Researcher: The target is the SsrA-binding protein of Acholeplasma laidlawii: MKIITQNKKAHFEYFIEQKFVAGIKLQGSEVKSIRAGKCSINEAYITFRNGEVFILNMHIAKFDASSIFNHEETRTRKLLLNRSEIDKLMGAQTRDGMTIIPLTVELHEGLIKVVIALAKGKKLFDKRETIKERDIKREQQQSLKGKMR

The starting minibinder is: EEEEDEEAYKAWSEHQKATQKVRERAKRDPGMSKADVEAELAKVAKRYAKVFEKHGVYAMYTGEEWAELLAQQ

Computed backbone of the complex, before any changes:
Amino acid sequence: MKIITQNKKAHFEYFIEQKFVAGIKLQGSEVKSIRAGKCSINEAYITFRNGEVFILNMHIAKFDASSIFNHEETRTRKLLLNRSEIDKLMGAQTRDGMTIIPLTVELHEGLIKVVIALAKGKKLFDKRETIKERDIKREQQQSLKGKMR
Amino acid sequence: EEEEDEEAYKAWSEHQKATQKVRERAKRDPGMSKADVEAELAKVAKRYAKVFEKHGVYAMYTGEEWAELLAQQ
Repeated sequence: MKIITQNKKAHFEYFIEQKFVAGIKLQGSEVKSIRAGKCSINEAYITFRNGEVFILNMHIAKFDASSIFNHEETRTRKLLLNRSEIDKLMGAQTRDGMTIIPLTVELHEGLIKVVIALAKGKKLFDKRETIKERDIKREQQQSLKGKMR
Repeated sequence: EEEEDEEAYKAWSEHQKATQKVRERAKRDPGMSKADVEAELAKVAKRYAKVFEKHGVYAMYTGEEWAELLAQQ
């Protein structure tokens, strides 16, 4: 197993609840670029269309030797998952308010795979706790200030 | 086009299930070496190679390229 690229921000910004391993539909020039390590998922995101799963803003550099049949670098690409997995992902996003993020692109078991995850944002959770703590502290300070007056 | 999409999804599902069975067997069978597990996983990949290539899923590794990749890990 070889990790080609990672979403470097994922573990800093999200709590990862569940991982899914997806296939990805690619063109031959894209495969060559991925094998060379020339791709990024840092700006990539997951969407659903007609019960299918797509990765957007996944950047795969053009492969110079394939100039006639080169690909669009950030074209929309279809992910392959079981129907039960697709349903679970859609349900978690729409009903549970979870985010779906790509984590890694891997060469594993002879295939290029995209690991995606159900995740909760750390920043929103941390902001809520910070605001709560600040509000409590502000109330305490106002009470102390009133007693001093 | 819908039939082609169903073929890809079915092949992916079956590939994932077969791969998991190999991993579970490896956990229960101390006689399976790391090389035995890799050989079984390669057989699973080869079983679906044509369907995956048709749909652009396959990584297009030859046996030699696969061996080189494993050696790097």

Modeller: All structures and binding effects here are computed, not measured, and could be mistaken.

Researcher: Tell me plainly whether Tyr9Asp + Phe52Leu + Gln73Met helps or harms predicted binding.

Modeller: It harms, so the starting design remains the incumbent. The swaps remove aromatic rings from the binder's first and second helices and alter its tail. Neither design settles into a reliable placement on the target, so contacts cannot explain the difference.

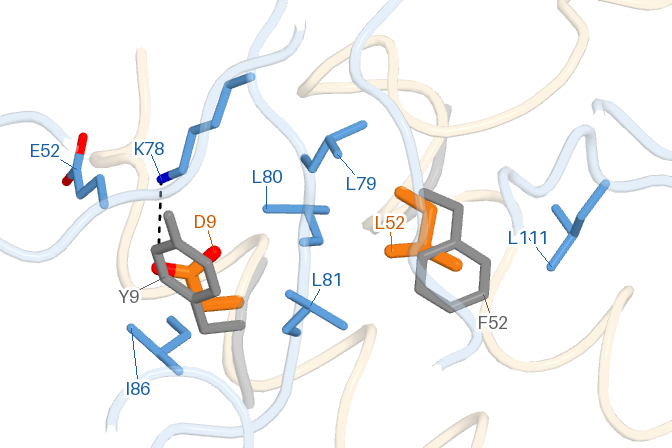
Tyr9Asp + Phe52Leu near target Glu52, Leu80, Ile86 and Leu111, with old side chains gray, new ones orange and target residues blue. These views use one predicted model apiece and draw its polar contacts as dashes; only those that persist from model to model count as bonds in the text.

Researcher: Is Glu24Asp + Ala45Leu + Trp66Phe predicted to be the better binder?

Modeller: Yes, predicted better, and it becomes the incumbent. The binder now has a defined position, with Leu45 in its second helix resting against the target's Gly110 and Leu111. Leucine reaches farther than alanine and may cover that loop's nonpolar surface. Binder Asp24 and Phe66 make no lasting contact, though any of the three swaps could contribute.

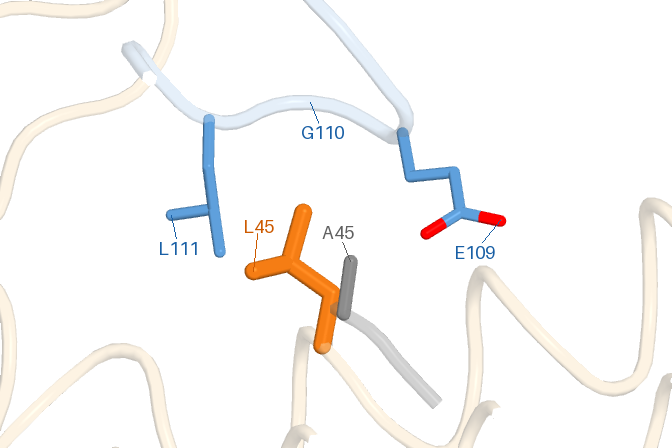
Ala45Leu beside target Glu109, Gly110 and Leu111.

Researcher: What's the likely effect of Leu45Tyr + Val57Gln?

Modeller: Likely a large loss in binding, with no dependable placement left. In the incumbent, Leu45 meets target Gly110 and Leu111, while Val57, in a binder loop, leans on target Leu80. A bulky tyrosine and a polar glutamine may both suit these nonpolar spots poorly.

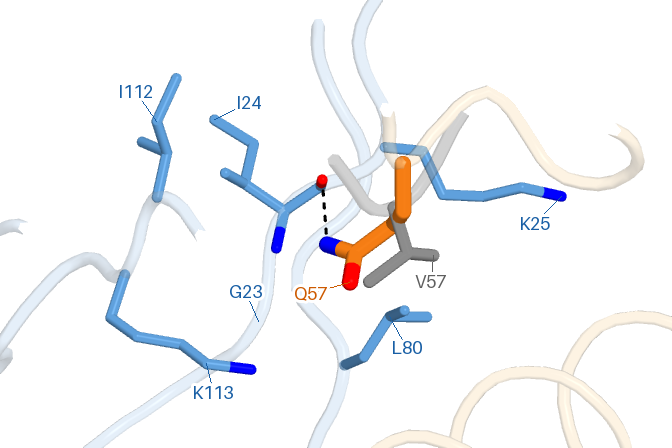
Val57Gln near target Ile24, Lys25 and Leu80.

Researcher: Choose one label for Tyr9Val + Thr19Asn + Gly56Trp: beneficial, detrimental or neutral.

Modeller: Strongly detrimental, as predicted, and the docking becomes uncertain. The incumbent's Tyr9 lies against target Leu80, its Thr19 grazes target Glu109, and its Gly56 hydrogen bonds to target Leu26, backbone to backbone. Valine may be too short to replace the ring, and tryptophan may crowd a close backbone approach.

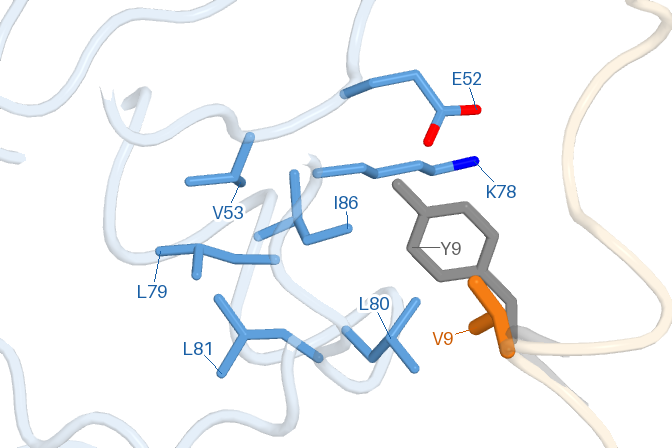
Tyr9Val near target Glu52, Leu80 and Ile86.

Researcher: Does Ser13Thr + Val57Pro help or harm in the predictions?

Modeller: It harms greatly, leaving no trustworthy arrangement. Before the swaps, binder Ser13 just brushes target Asn82 and binder Val57 contacts target Leu80. Proline restricts the backbone and could disturb the hydrogen bond of neighbouring Gly56, but threonine's added branch could also matter.

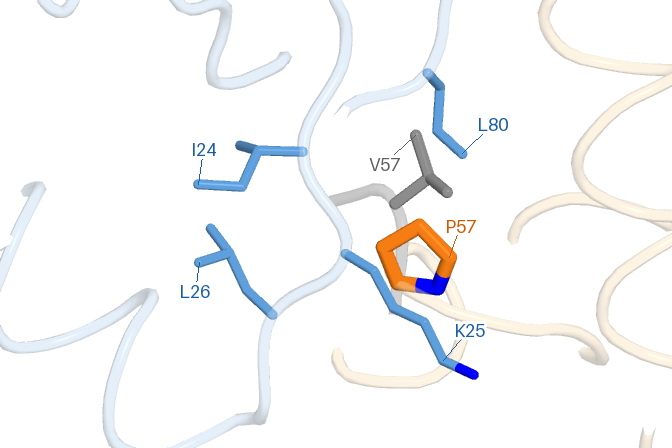
Val57Pro near target Lys25, Leu26 and Leu80.

Researcher: Is Trp12Tyr + Thr19Val predicted to bind better?

Modeller: No, predicted far worse, without a settled position. Trp12, in the binder's first helix, spans the target's Ala22, Gly23, Leu80, Leu81, Leu111 and Lys113, and hydrogen bonds to the Leu80 backbone. Tyrosine's smaller ring probably cannot reproduce both that coverage and that bond. Binder Thr19 only skims target Glu109, so I suspect the tryptophan swap more.

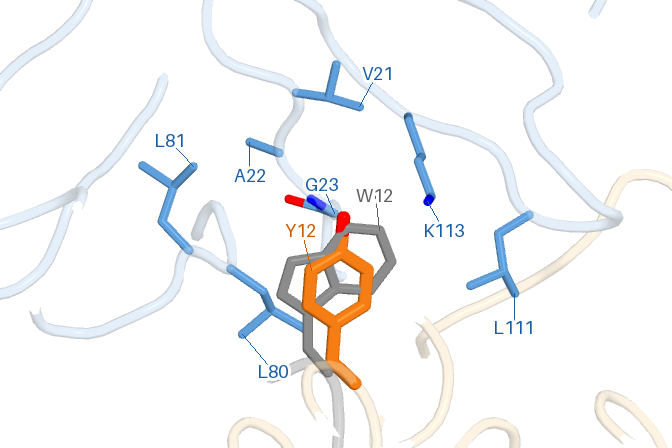
Trp12Tyr among target Ala22, Gly23, Leu80, Leu81, Leu111 and Lys113.

Researcher: What would Ala59Val + Met60Ile likely do?

Modeller: Likely a large gain in binding, and this variant is the new incumbent. In the binder's loop, Met60 offered only a hydrogen bond from its backbone to target Arg35. Ile60 keeps it, nestles against target Arg35, Leu107, Gly110 and Ile112, and bonds backbone to backbone with Gly110. Val59 touches target Gly110 and Leu111 more lightly than alanine did. The branched side chains may together shape the loop to fit this largely nonpolar patch.

Elsewhere, binder Tyr9 gains a hydrogen bond to target Glu52, binder Tyr58 gains one to the target's Gly28 backbone, and binder Tyr61 meets target Glu109. The binder gives up Trp12's contact with Lys113, Val57's with Leu80 and Glu65's salt bridge to Arg35.

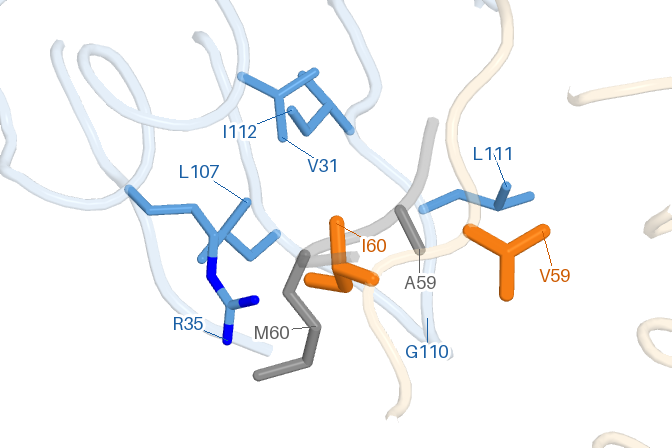
Ala59Val + Met60Ile beside target Arg35, Leu107, Gly110, Leu111 and Ile112.

Researcher: Which label fits Thr19Ser + Tyr58Ala + Glu65Asp: beneficial, detrimental or neutral?

Modeller: Detrimental in the prediction. Binder Tyr58 covers target Leu26, Gln27, Gly28 and Val31, whereas alanine reaches only Val31 and loses the Gly28 bond. Binder Ser19 grazes target Glu109 as threonine did. The binder gains a salt bridge from Asp65 to Arg35 and regains Trp12's contact with Lys113, but Tyr9 loses its Glu52 bond, and Tyr61 loses Glu109 and a bond to the Gly110 backbone. The gains apparently cannot compensate.

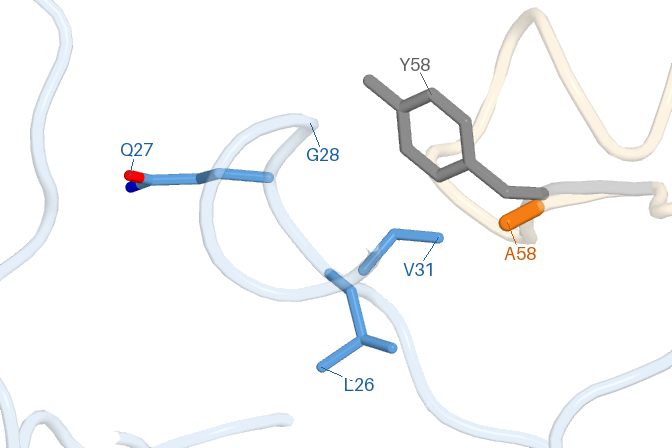
Tyr58Ala beside target Leu26, Gln27, Gly28 and Val31.

Researcher: Tell me whether Asp5Glu + Lys27Ala is expected to help or harm.

Modeller: It is expected to harm. Like aspartate, Glu5 in the binder's first helix forms salt bridges with target Lys25 and Lys78 while sitting near the like-charged target Glu52. Binder position 27 has no stable contact either way. Binder Tyr9 loses its bond to Glu52, and Tyr61 its hold on target Glu109 and Gly110's backbone, so keeping the charge does not preserve the whole interface.

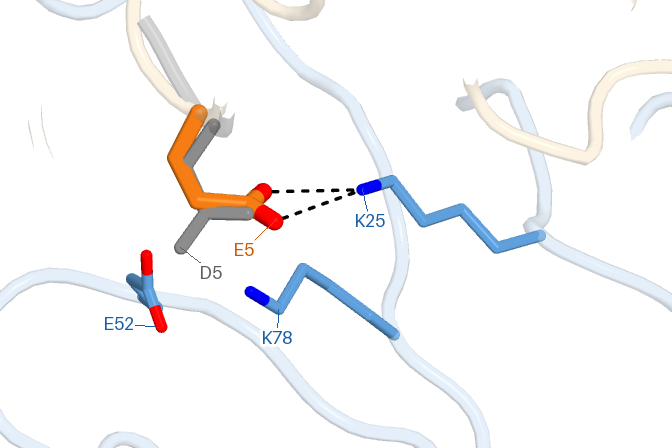
Asp5Glu among target Lys25, Glu52 and Lys78.

Researcher: Does Asp5Glu + Lys34Pro + Val37Thr make a better predicted binder?

Modeller: No, predicted worse. Binder Glu5 keeps the lysine bridges, and positions 34 and 37 in the second helix stay clear of the target. Binder Ser13 and Gln16 gain hydrogen bonds to target Asn82, but those from Tyr9 to Glu52 and Tyr61 to Gly110 disappear. Perhaps the longer acid disturbs the surroundings of target Glu52.

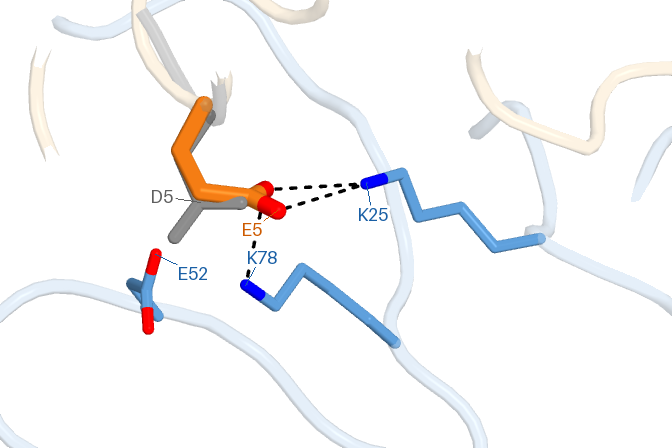
Asp5Glu with target Lys25, Glu52 and Lys78.

Researcher: What effect is likely from Asp5Glu + Ala8Leu + Ala49Arg?

Modeller: Likely a loss in binding. Binder Glu5 retains its bridges, and Arg49 finds no steady partner. Binder Leu8 keeps alanine's contact with target Leu80 and adds target Lys25. However, binder Glu6 loses its salt bridge to target Arg83, and Tyr9 both its bond and its packing with target Glu52. Extra bulk may nudge the first helix out of position.

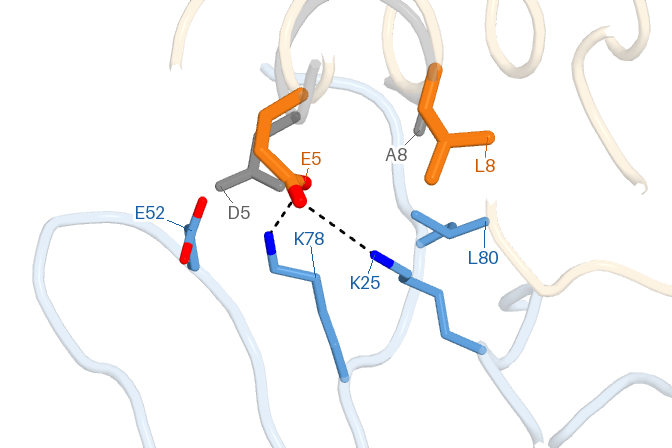
Asp5Glu + Ala8Leu near target Lys25, Glu52, Lys78 and Leu80.

Researcher: Give Ala8Leu + Tyr58Ala a label: beneficial, detrimental or neutral.

Modeller: Predicted detrimental. Binder Leu8 again reaches target Lys25, while Ala58 keeps only target Val31 from the tyrosine's broad footprint. The binder also loses Glu6's bridge to Arg83 and Tyr61's bond to Gly110. Both helix and loop shed contacts, so either swap could be responsible.

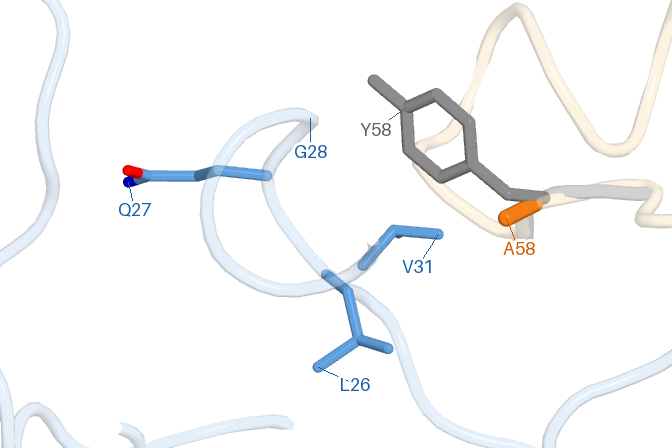
Tyr58Ala facing target Leu26, Gln27, Gly28 and Val31.

Researcher: Would Ala8Leu + Tyr58Ala + Gln72Ala help or harm predicted binding?

Modeller: It would harm, relative to the incumbent. Position 72, in the binder's third helix, makes no regular contact before or after, and Leu8 and Ala58 behave as they just did. Binder Ser13 gains a hydrogen bond to target Asn82, but Glu6 parts from target Arg83 and Tyr9 from target Glu52.

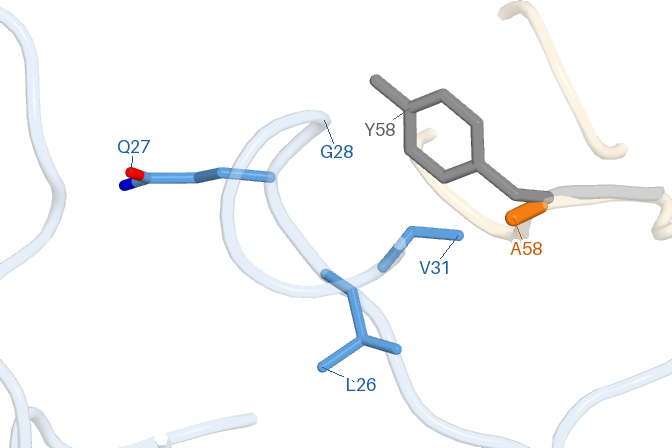
Tyr58Ala near target Leu26, Gln27, Gly28 and Val31.

Researcher: Is Ala8Asn + Arg23His + Phe52Trp the better binder in the predictions?

Modeller: No, predicted far worse, with no convincing placement. The incumbent's Arg23 forms a salt bridge with target Glu109, despite lying near target Lys113, and the shorter, mostly neutral histidine is unlikely to replace it. Binder Ala8 and Phe52 rest on target Leu80 and Leu111 respectively, where asparagine may be too polar and tryptophan too large.

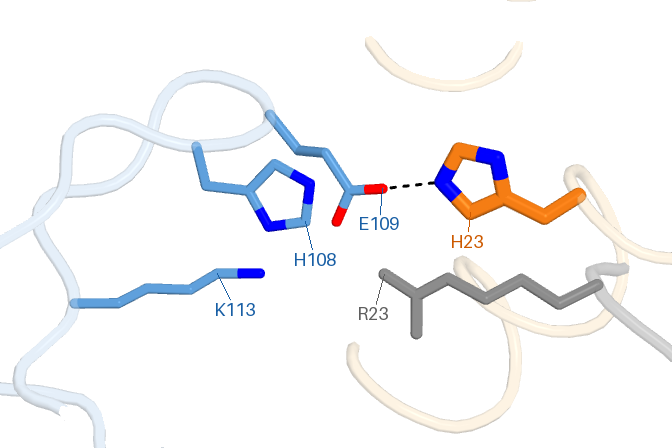
Arg23His near target His108, Glu109 and Lys113.

Researcher: What's the likely result of Asp5Glu + Glu6Lys + Ile60Thr?

Modeller: Likely a large loss in binding, and the modelled position becomes unreliable. Lysine puts a positive charge where binder Glu6 paired with target Arg83. Threonine puts a hydroxyl where binder Ile60 fitted against target Leu107 and Ile112. Both look more disruptive than Glu5, which kept its bridges in earlier variants, but their effects cannot be separated.

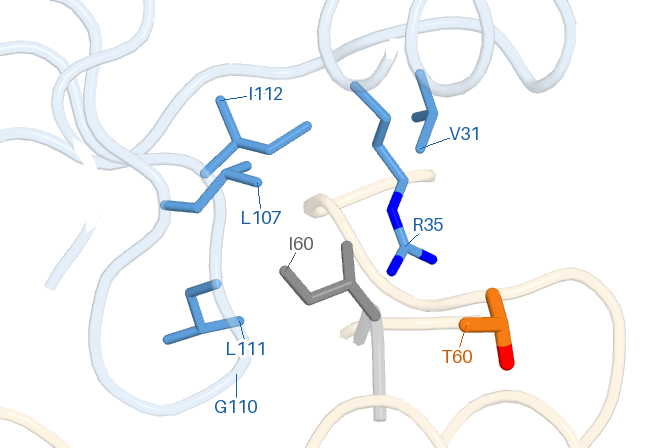
Ile60Thr, laid onto the incumbent's pose, near target Arg35, Leu107, Gly110 and Ile112.

Researcher: Is Asp5Glu + Tyr58Ala beneficial, detrimental or neutral?

Modeller: Detrimental, by prediction. Binder Glu5 still pairs with both target lysines, but Ala58 cannot reach target Leu26, Gln27 or Gly28. Binder Tyr9 loses its Glu52 bond, and Tyr61 its Glu109 contact and Gly110 bond. The recurring losses suggest that this stretch of the target favors a long side chain opposite it.

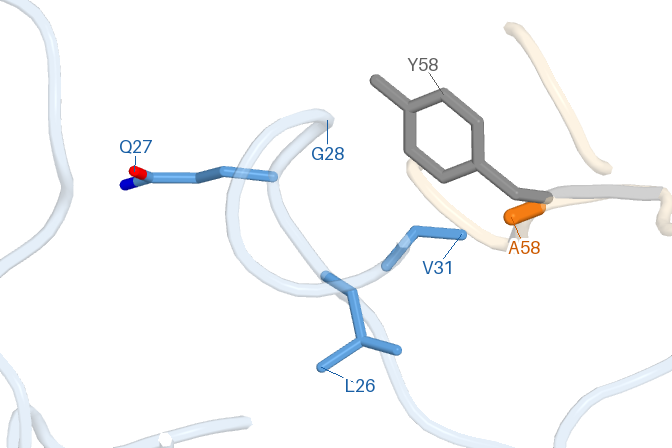
Tyr58Ala opposite target Leu26, Gln27, Gly28 and Val31.

Researcher: Plainly, does Gln16Val + Arg23Met help or harm?

Modeller: It harms predicted binding greatly, and no clear docking remains. Binder Gln16 makes only slight contact with target Val21, whereas Arg23 pairs with target Glu109. Methionine is long but uncharged. Together with the histidine variant, this hints that the positive charge matters, although neither changes Arg23 alone.

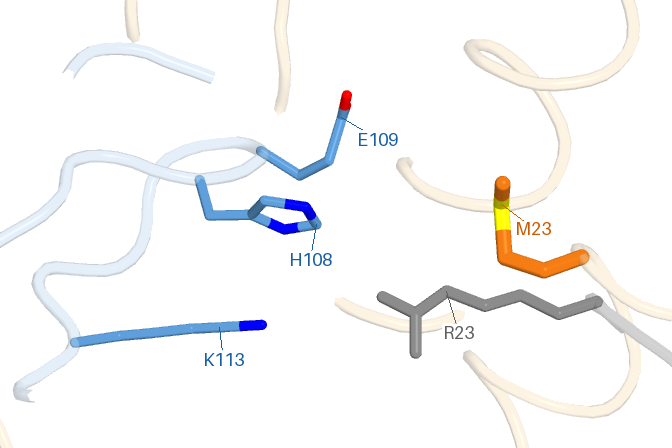
Arg23Met near target His108, Glu109 and Lys113.

Researcher: Is Tyr9Val + Leu45Phe + Gly56Asn predicted to improve on the incumbent?

Modeller: No, predicted far worse, with its position unresolved. The incumbent's Tyr9 lies against target Glu52, Leu80 and Ile86 and hydrogen bonds to Glu52, and valine lacks both the reach and the hydroxyl. Phenylalanine may fit target Gly110 and Leu111 less well than leucine, and a side chain at binder position 56 may hinder the backbone bond to target Leu26.

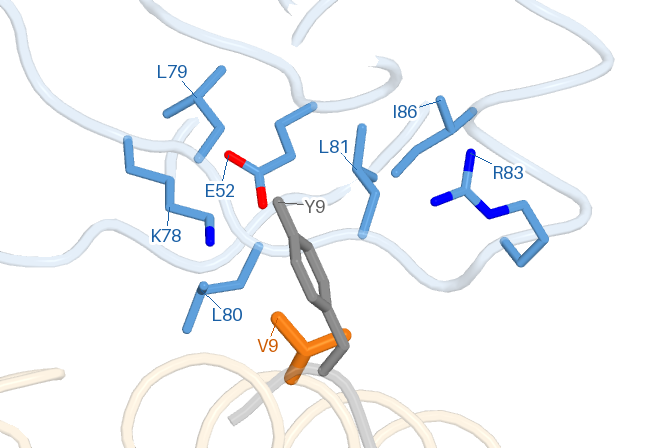
Tyr9Val near target Glu52, Leu80, Arg83 and Ile86.

Researcher: What's the likely effect of Ala8Leu + Arg25Lys?

Modeller: Likely a loss in binding. Binder position 25 stays out of steady contact, while Leu8 adds target Lys25 to Leu80. Binder Phe66 picks up target Gly110, but Tyr61 loses its Glu109 contact and Gly110 bond. Binder Glu6 loses its bridge to target Arg83, as in every Leu8 variant, which suggests that leucine shifts the helix.

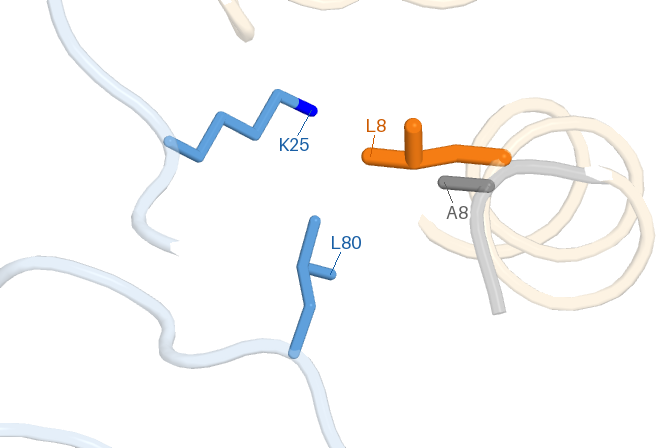
Ala8Leu beside target Lys25 and Leu80.

Researcher: Which design is best overall, and what does this target want?

Modeller: The incumbent carrying Glu24Asp + Ala45Leu + Trp66Phe and Ala59Val + Met60Ile has a confidently modelled interface and is predicted to bind far better than the start: EEEEDEEAYKAWSEHQKATQKVRDRAKRDPGMSKADVEAELAKVLKRYAKVFEKHGVYVIYTGEEFAELLAQQ

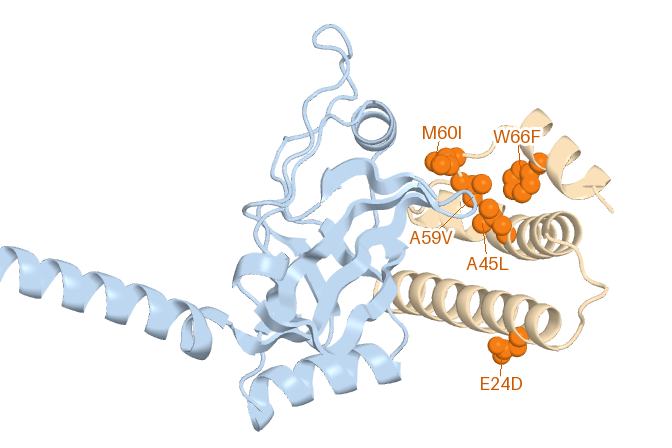
The final complex, with the target pale blue, the binder pale orange and side chains that differ from the start as orange spheres.

The predictions favor a nonpolar centre edged with complementary charges, though the swaps come in groups and each position's role is inferred. The binder's first helix needs a broad Trp12 across target Leu80, Leu81 and Leu111, a small Ala8, and Tyr9 reaching target Glu52. Around these, acidic Asp5 meets target Lys25 and Lys78, Glu6 meets target Arg83, and basic Arg23 meets target Glu109.

In the binder's second helix, hydrophobic Leu45 and Phe52 cover target Leu111. Its loop does best with Gly56 bonding to the target backbone, Tyr58 along target Leu26 to Val31, branched Val59 and Ile60 with the latter against target Leu107 and Ile112, and Tyr61 at target Glu109 and Gly110.

The predictions argue against shrinking the contacting aromatics, enlarging positions 5, 8 or 56, placing rings at 45, making 60 polar, or removing the paired charges. An added contact is worth little when established ones are lost with it.